Recognition of a Flavobacterium T9SS sorting domain protein by a nanobody

The target was a Flavobacterium protein containing a type A sorting domain, a module that directs proteins to the type IX secretion system (T9SS).

Target sequence: MSFDVQVAIALSPNPSNGELIKINSNLELDVIELYAVNGQLVQKIEQPTRVGEVYELKNLEKGFYLAKITTGAQSVIKKIIVQ

The binder was a nanobody of 126 residues, numbered here sequentially and not by an antibody scheme.

Starting sequence: QVQLVESGGGLVQAGDSLRLSCAASGRTFSDYSYGWFRQALGKEREFVAVISSSGGSTYYTDSVKGRFTISRDNAKNTVYLQMNSLKPEDTAVYYCARQVPNVDEYYDLDFAYDYWGQGTQVTVSS

Here is the predicted structure of the unmutated complex.
Amino acid sequence: MSFDVQVAIALSPNPSNGELIKINSNLELDVIELYAVNGQLVQKIEQPTRVGEVYELKNLEKGFYLAKITTGAQSVIKKIIVQ
Amino acid sequence: QVQLVESGGGLVQAGDSLRLSCAASGRTFSDYSYGWFRQALGKEREFVAVISSSGGSTYYTDSVKGRFTISRDNAKNTVYLQMNSLKPEDTAVYYCARQVPNVDEYYDLDFAYDYWGQGTQVTVSS
């Protein structure tokens, strides 16, 4: 079964100033990994805490990031621009 | 869960050919792109090739272009890597991996893949 996890997870604001990025989803997220474009892992959050349907990323430096978000047996990549 | 099982590795001489196979479990094989990576002793795992879910697009690292061909058979849930004109520098453990959707230009990075096989050893003697 193809459930489109890409549609069920939304990040805002994007672009961001990096102070706070909200990840909106009704899914239980298992892991959030932030990578720089060269593939370097910048931050990994296991069993992230949510309030309502919102998970938070805080205090990111300027740059372009790829967020790999894992829920169950699926992962998706979301692009993040911090400027 | 998805399982990927590679086979077809072995010891060969420079100039020989090998075909690797990757058998994928589950009913979603045709929805995903798949890649081959390799890791030589003491080195980081590196991208080799990727094939789109439809089979219409393929990409290769420069060092294997013209020698390696990635293909897939959706009826058999299998991805292949045909390796021709093998060189000692191709010696590595080869891994099959399932690509996360919508990775765009990042298709050659490890994090773009969510399931990995156990690997199959390819050894090319001079």

The site on the target lay mostly on strands, which supplied Y35, F64, L66, K68, S75, V76, I77 and K79. Loops added V37, N38, G39 and A73, and a helix added Q6. All structures and binding outcomes came from computational prediction, not measurement. The starting nanobody, which had no reliable predicted pose, served as the first working design.

The D110I+F111P variant, set against the start, was predicted to be a stronger binder. Both substitutions lay in CDR3, the third antigen-binding loop, which now had a defined place on the target. P111 rested against target Y35 and G39, and its backbone hydrogen-bonded to K68, while I110 made no lasting contact. Proline may have stiffened the loop in a useful shape, but its effect could not be separated from that of losing the aspartate. This became the working design.

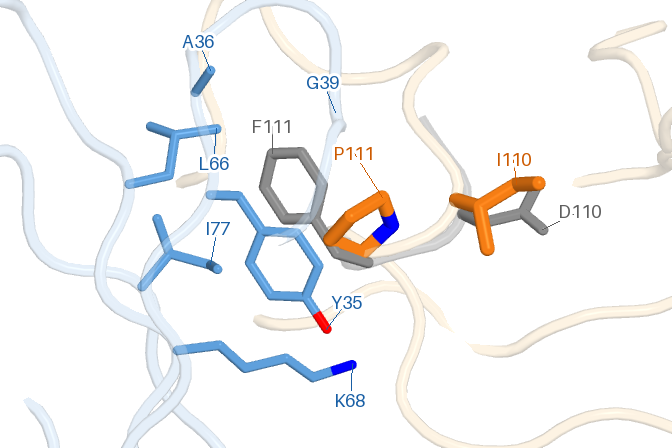
D110I+F111P near target Y35, G39 and K68, with old side chains in gray, new ones in orange and target residues in blue. Here and below, any dashes link polar atoms that lie close in one sampled model; the text counts only contacts that most of the models share.

The Q99M+N102D+A112M variant was built from that design and was by far the weaker binder in prediction. In CDR3, Q99 and A112 had made no consistent contact, and N102 had only grazed target Q6. The variant could not be placed reliably, a loss that these sparse contacts did not explain.

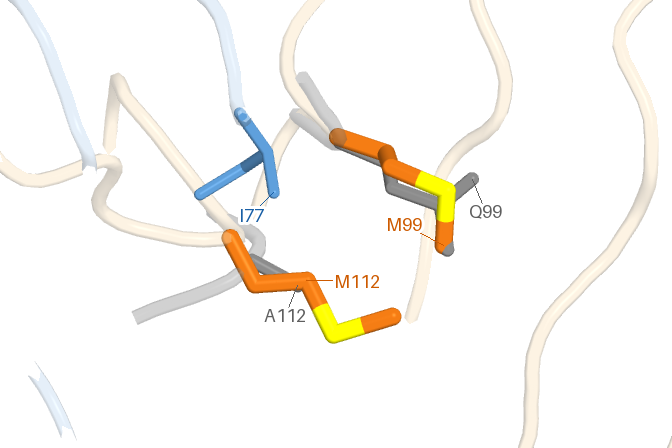
Q99M and A112M with target I77, overlaid on the earlier pose.

For V100I+N102D+A112M, predicted binding moved sharply downward. Binder V100 had lain against target S75 and I77, and no dependable pose remained. Isoleucine adds only a methylene group, and with two other substitutions present it could not be assigned the blame.

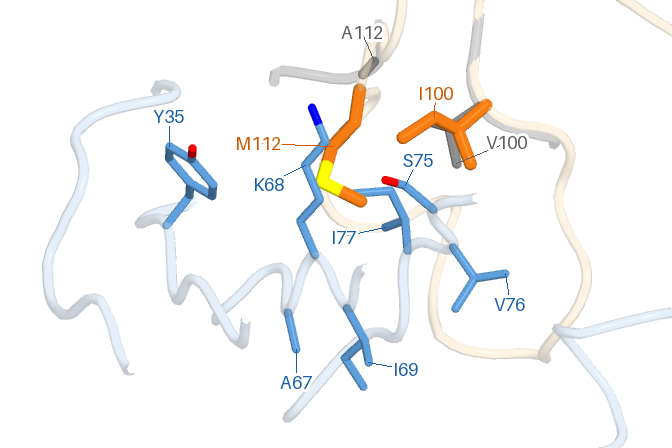
V100I and A112M near target K68, S75 and I77, overlaid on the earlier pose.

With Y113N+D114G+Y115R in place, the modelled binder fell far short of the working design. At this end of CDR3, the Y113 backbone had bonded to target K68, D114 had brushed K68 and S75, and Y115 had brushed A73. The pose became uncertain, perhaps because removing two rings and adding glycine loosened the loop, or because the more positive charge was unwelcome near a lysine.

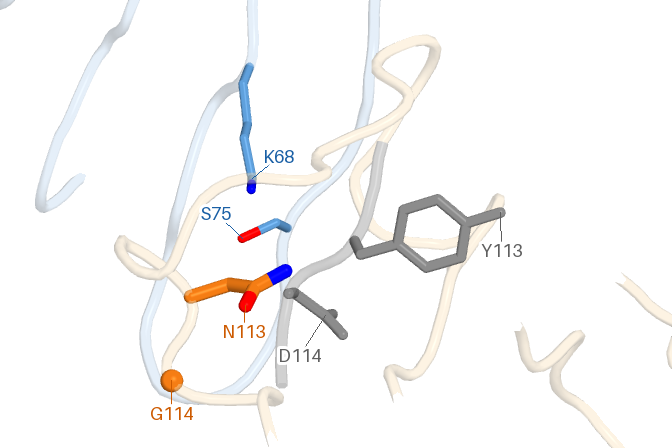
Y113N and D114G beside target K68 and S75, overlaid on the earlier pose.

The predicted affinity of N102D+A112M showed a steep decline from the working design. Although the original residues offered only a glancing contact between N102 and target Q6, replacing them left no credible pose. The pair was therefore enough to cause a loss in this background without Q99M or V100I.

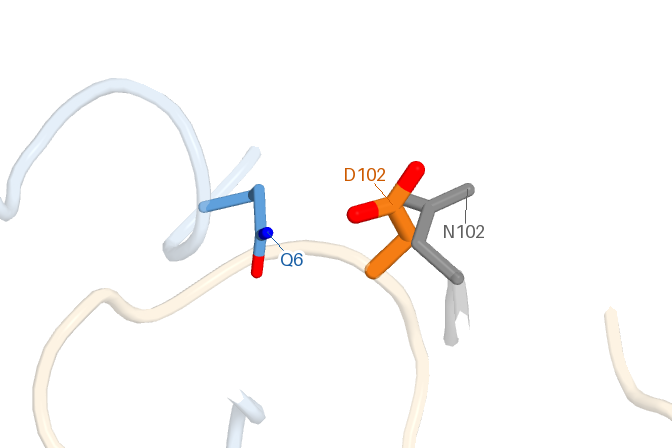
N102D beside target Q6, overlaid on the earlier pose.

The binder carrying P101K+D104T+Y115W underperformed the working design in predicted binding. P101 and Y115 had only skimmed target S75 and A73, respectively, but D104 had formed a salt bridge with target K79. Neutral threonine cannot preserve that charge pair, which was one plausible reason why no clear pose emerged.

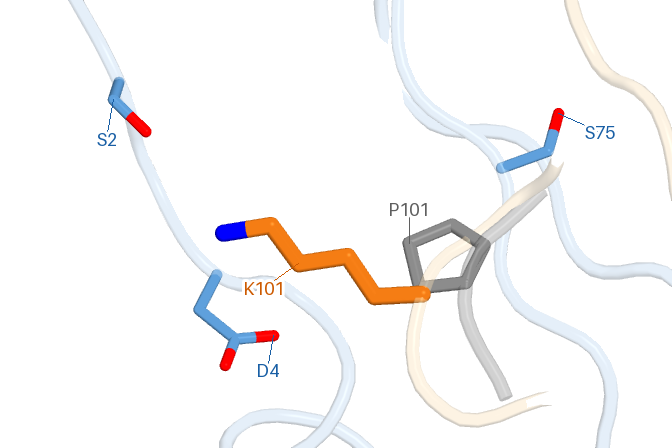
P101K with target S2, D4 and S75.

Set against the working design, P101E+N102P+Y115G was computed to be a much weaker binder. Light contacts with target S75, Q6 and A73 gave way to an unresolved pose. Moving a proline and introducing a glycine both alter backbone preferences, so loop shape may have mattered more than the contacts themselves.

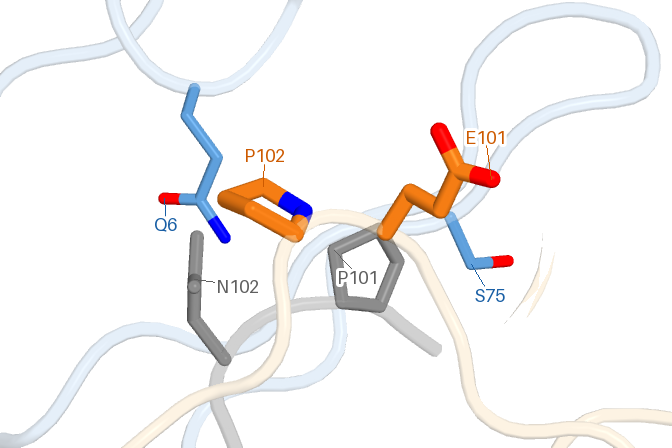
P101E and N102P with target Q6 and S75.

The Y106D+P111Y+D114K variant, also built on D110I+F111P, was predicted to be much the weaker binder. Y106 in CDR3 had covered target V37, L66 and K79, and P111 had fitted against Y35 and G39. No trustworthy pose survived. A carboxylate facing nonpolar residues, a bulky ring replacing proline and a lysine near target K68 could each have contributed.

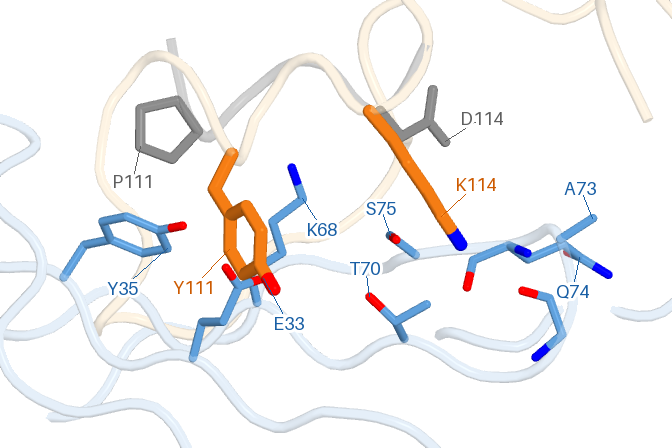
P111Y and D114K near target Y35, K68 and S75, overlaid on the earlier pose.

For N102D+Y106F+A112M, predicted binding moved sharply upward. F106 kept the tyrosine's contacts with target V37 and L66 but exchanged K79 for F64. M112 reached target L66 and I77, where alanine had made no stable contact, and D102 lightly touched Q6 and K79. Elsewhere, binder L109 settled against target G39, while binder E105 lost its salt bridge to K79.

Because N102D+A112M alone had fared so poorly, the comparison isolated Y106F as decisive in this combination. Removing the hydroxyl probably let the ring sit in more nonpolar surroundings and may have accommodated the methionine, which shared target L66 with it. Y106F was never tried alone, so its independent value remained unknown. The triple variant became the working design.

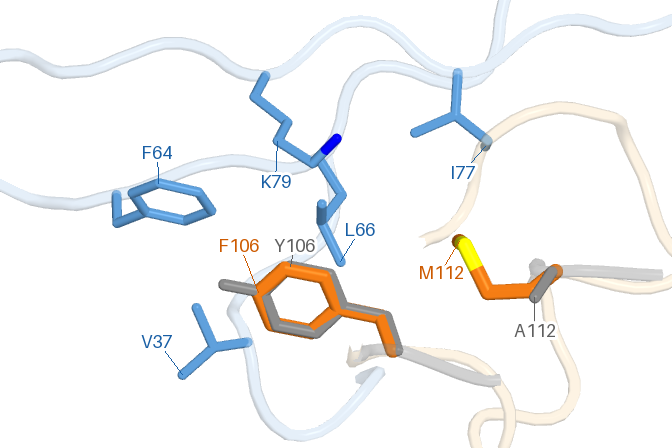
Y106F and A112M with target V37, F64, L66, I77 and K79.

With M112L+Y115M in place, the binder was expected to fall far below this new working design. M112 had rested on target L66 and I77, and Y115 had by now formed a hydrogen bond to the backbone of target A73. The variant had no settled pose. Branched leucine may have lacked the reach of methionine, and methionine at 115 had no hydroxyl to donate the bond.

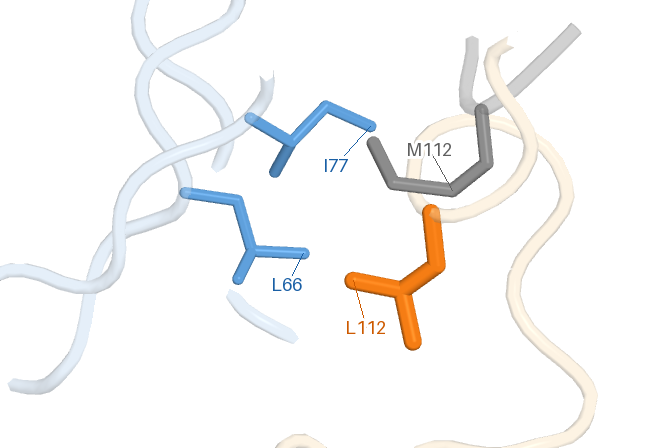
M112L with target L66 and I77.

The computed affinity of D31F+Y113W marked a large decline. D31, in CDR1, had made no persistent contact, and Y113 had bound target K68 through its backbone, which tryptophan could in principle also do. The contacts did not account for the loss of a defined pose.

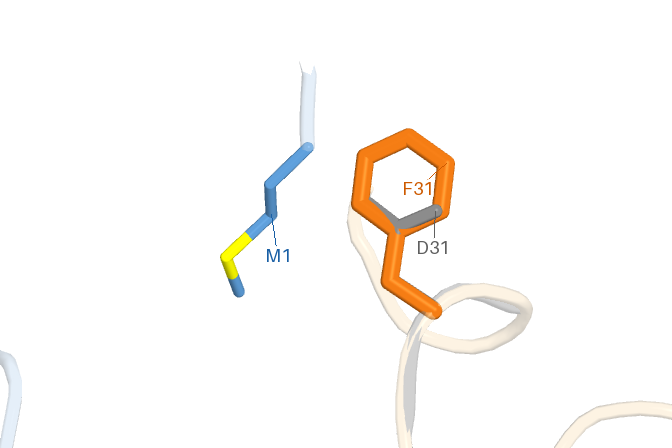
D31F with target M1, overlaid on the earlier pose.

The binder carrying D102S+Y115A greatly underperformed the working design in prediction. Serine removed a negative charge at the edge of target Q6 and K79, and alanine removed the side chain that had bonded to A73. Either change might explain why the nanobody could no longer be placed with confidence.

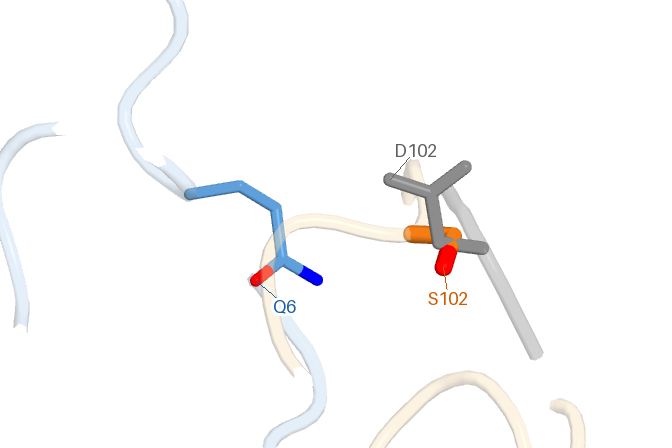
D102S beside target Q6, overlaid on the earlier pose.

The R98L+D102P+Y113F variant, set against the working design, was modelled as a far weaker binder. R98 had grazed target A73, D102 had grazed Q6 and K79, and the bond from Y113 to K68 had not involved its hydroxyl. The uncertain pose that followed may have reflected a distorted CDR3, since little direct side-chain contact was at stake.

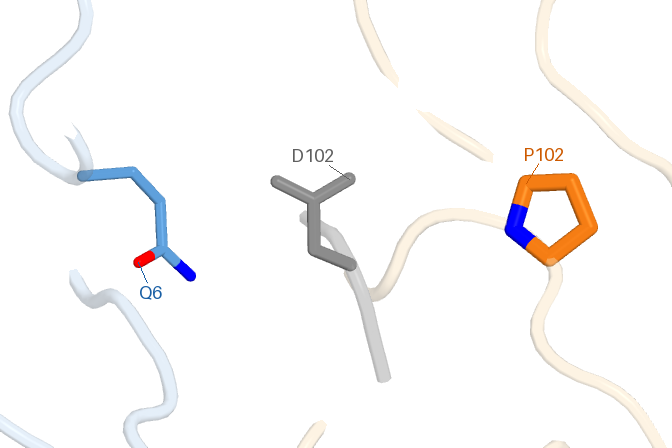
D102P beside target Q6, overlaid on the earlier pose.

The V100L+F106L+P111F variant was built from the same design and was predicted to bind far more weakly. It altered the residues lying against target S75 to I77, against V37, F64 and L66, and against Y35 and G39, and it yielded no reliable pose. All the replacements were nonpolar, which suggested that shape mattered as well as hydrophobicity at one or more of these positions.

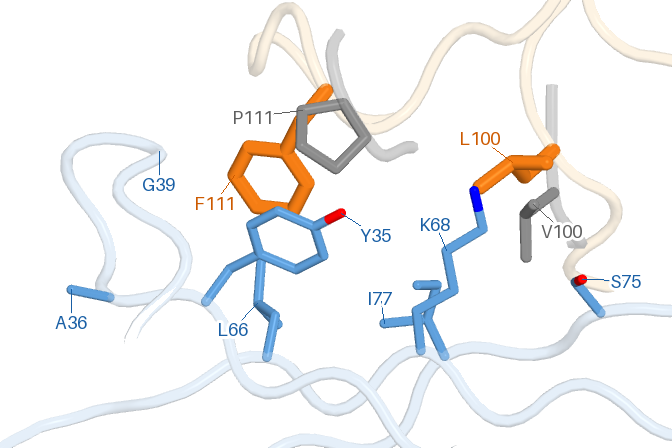
V100L and P111F near target Y35, G39, S75 and I77.

For V100I+Y107F, the predicted direction of binding was upward. I100 retained the valine's contacts with target S75, V76 and I77 and also reached K68. Binder residue 107 had no regular contact as either tyrosine or phenylalanine. A longer side chain that kept valine's beta branch was thus the likelier source of the gain, although the substitutions were not separated. The earlier loss with V100I did not contradict this, since its companions there had fared as badly without it. Both substitutions were carried forward.

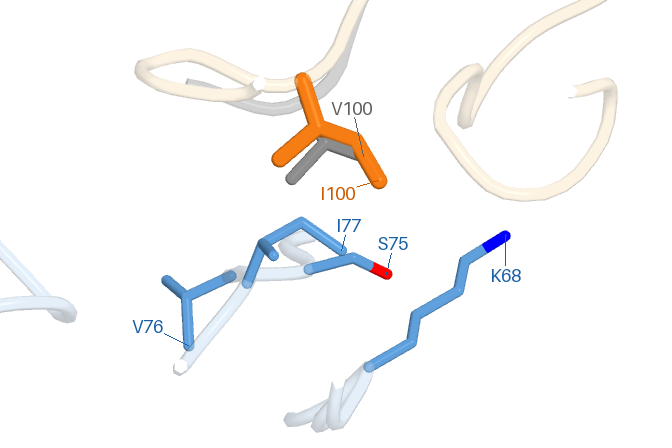
V100I with target K68, S75, V76 and I77.

With F106W+D114T in place, the modelled binder fell far behind that working design. F106 had fitted against target V37, F64 and L66, whereas D114 had only brushed S75. No convincing pose remained. The larger indole may have been too bulky for the patch, though the loss of the aspartate could also have contributed.

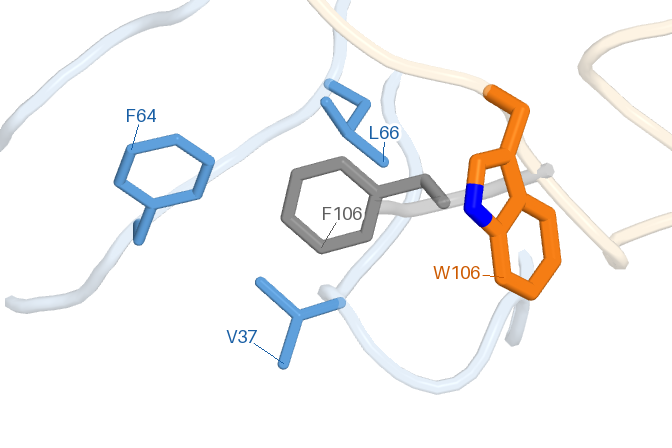
F106W with target V37, F64 and L66, overlaid on the earlier pose.

The best design overall carried V100I+N102D+Y106F+Y107F+D110I+F111P+A112M. It had a confidently modelled interface and was predicted to bind far better than the start.

Final sequence: QVQLVESGGGLVQAGDSLRLSCAASGRTFSDYSYGWFRQALGKEREFVAVISSSGGSTYYTDSVKGRFTISRDNAKNTVYLQMNSLKPEDTAVYYCARQIPDVDEFFDLIPMYDYWGQGTQVTVSS

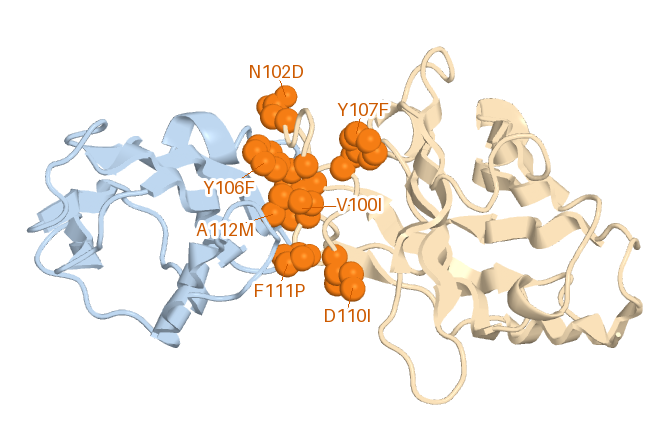
The whole final complex, with the target in pale blue, the binder in pale orange and side chains that differ from the start as orange spheres.

The predictions favored a CDR3 that laid closely fitted nonpolar side chains across the target's strands. These were phenylalanine at 106 against V37, F64 and L66, flexible methionine at 112 against L66 and I77, and beta-branched isoleucine at 100 against K68 and S75 to I77. Proline at 111 met target Y35, and leucine at 109 met N38 and G39. Polar anchors completed the interface, with an acidic residue at 104 for target K79, the backbones of 111 and 113 for K68, and tyrosine at 115 for the backbone of A73.

The predictions disfavored N102D+A112M while 106 remained tyrosine. They also went against variants that put aspartate, leucine or tryptophan at 106, an aromatic ring in place of P111, or leucine at 100 or 112, and against those that replaced D104, Y113 or Y115. Because these substitutions came in groups, the cautions applied more firmly to the combinations than to any single residue.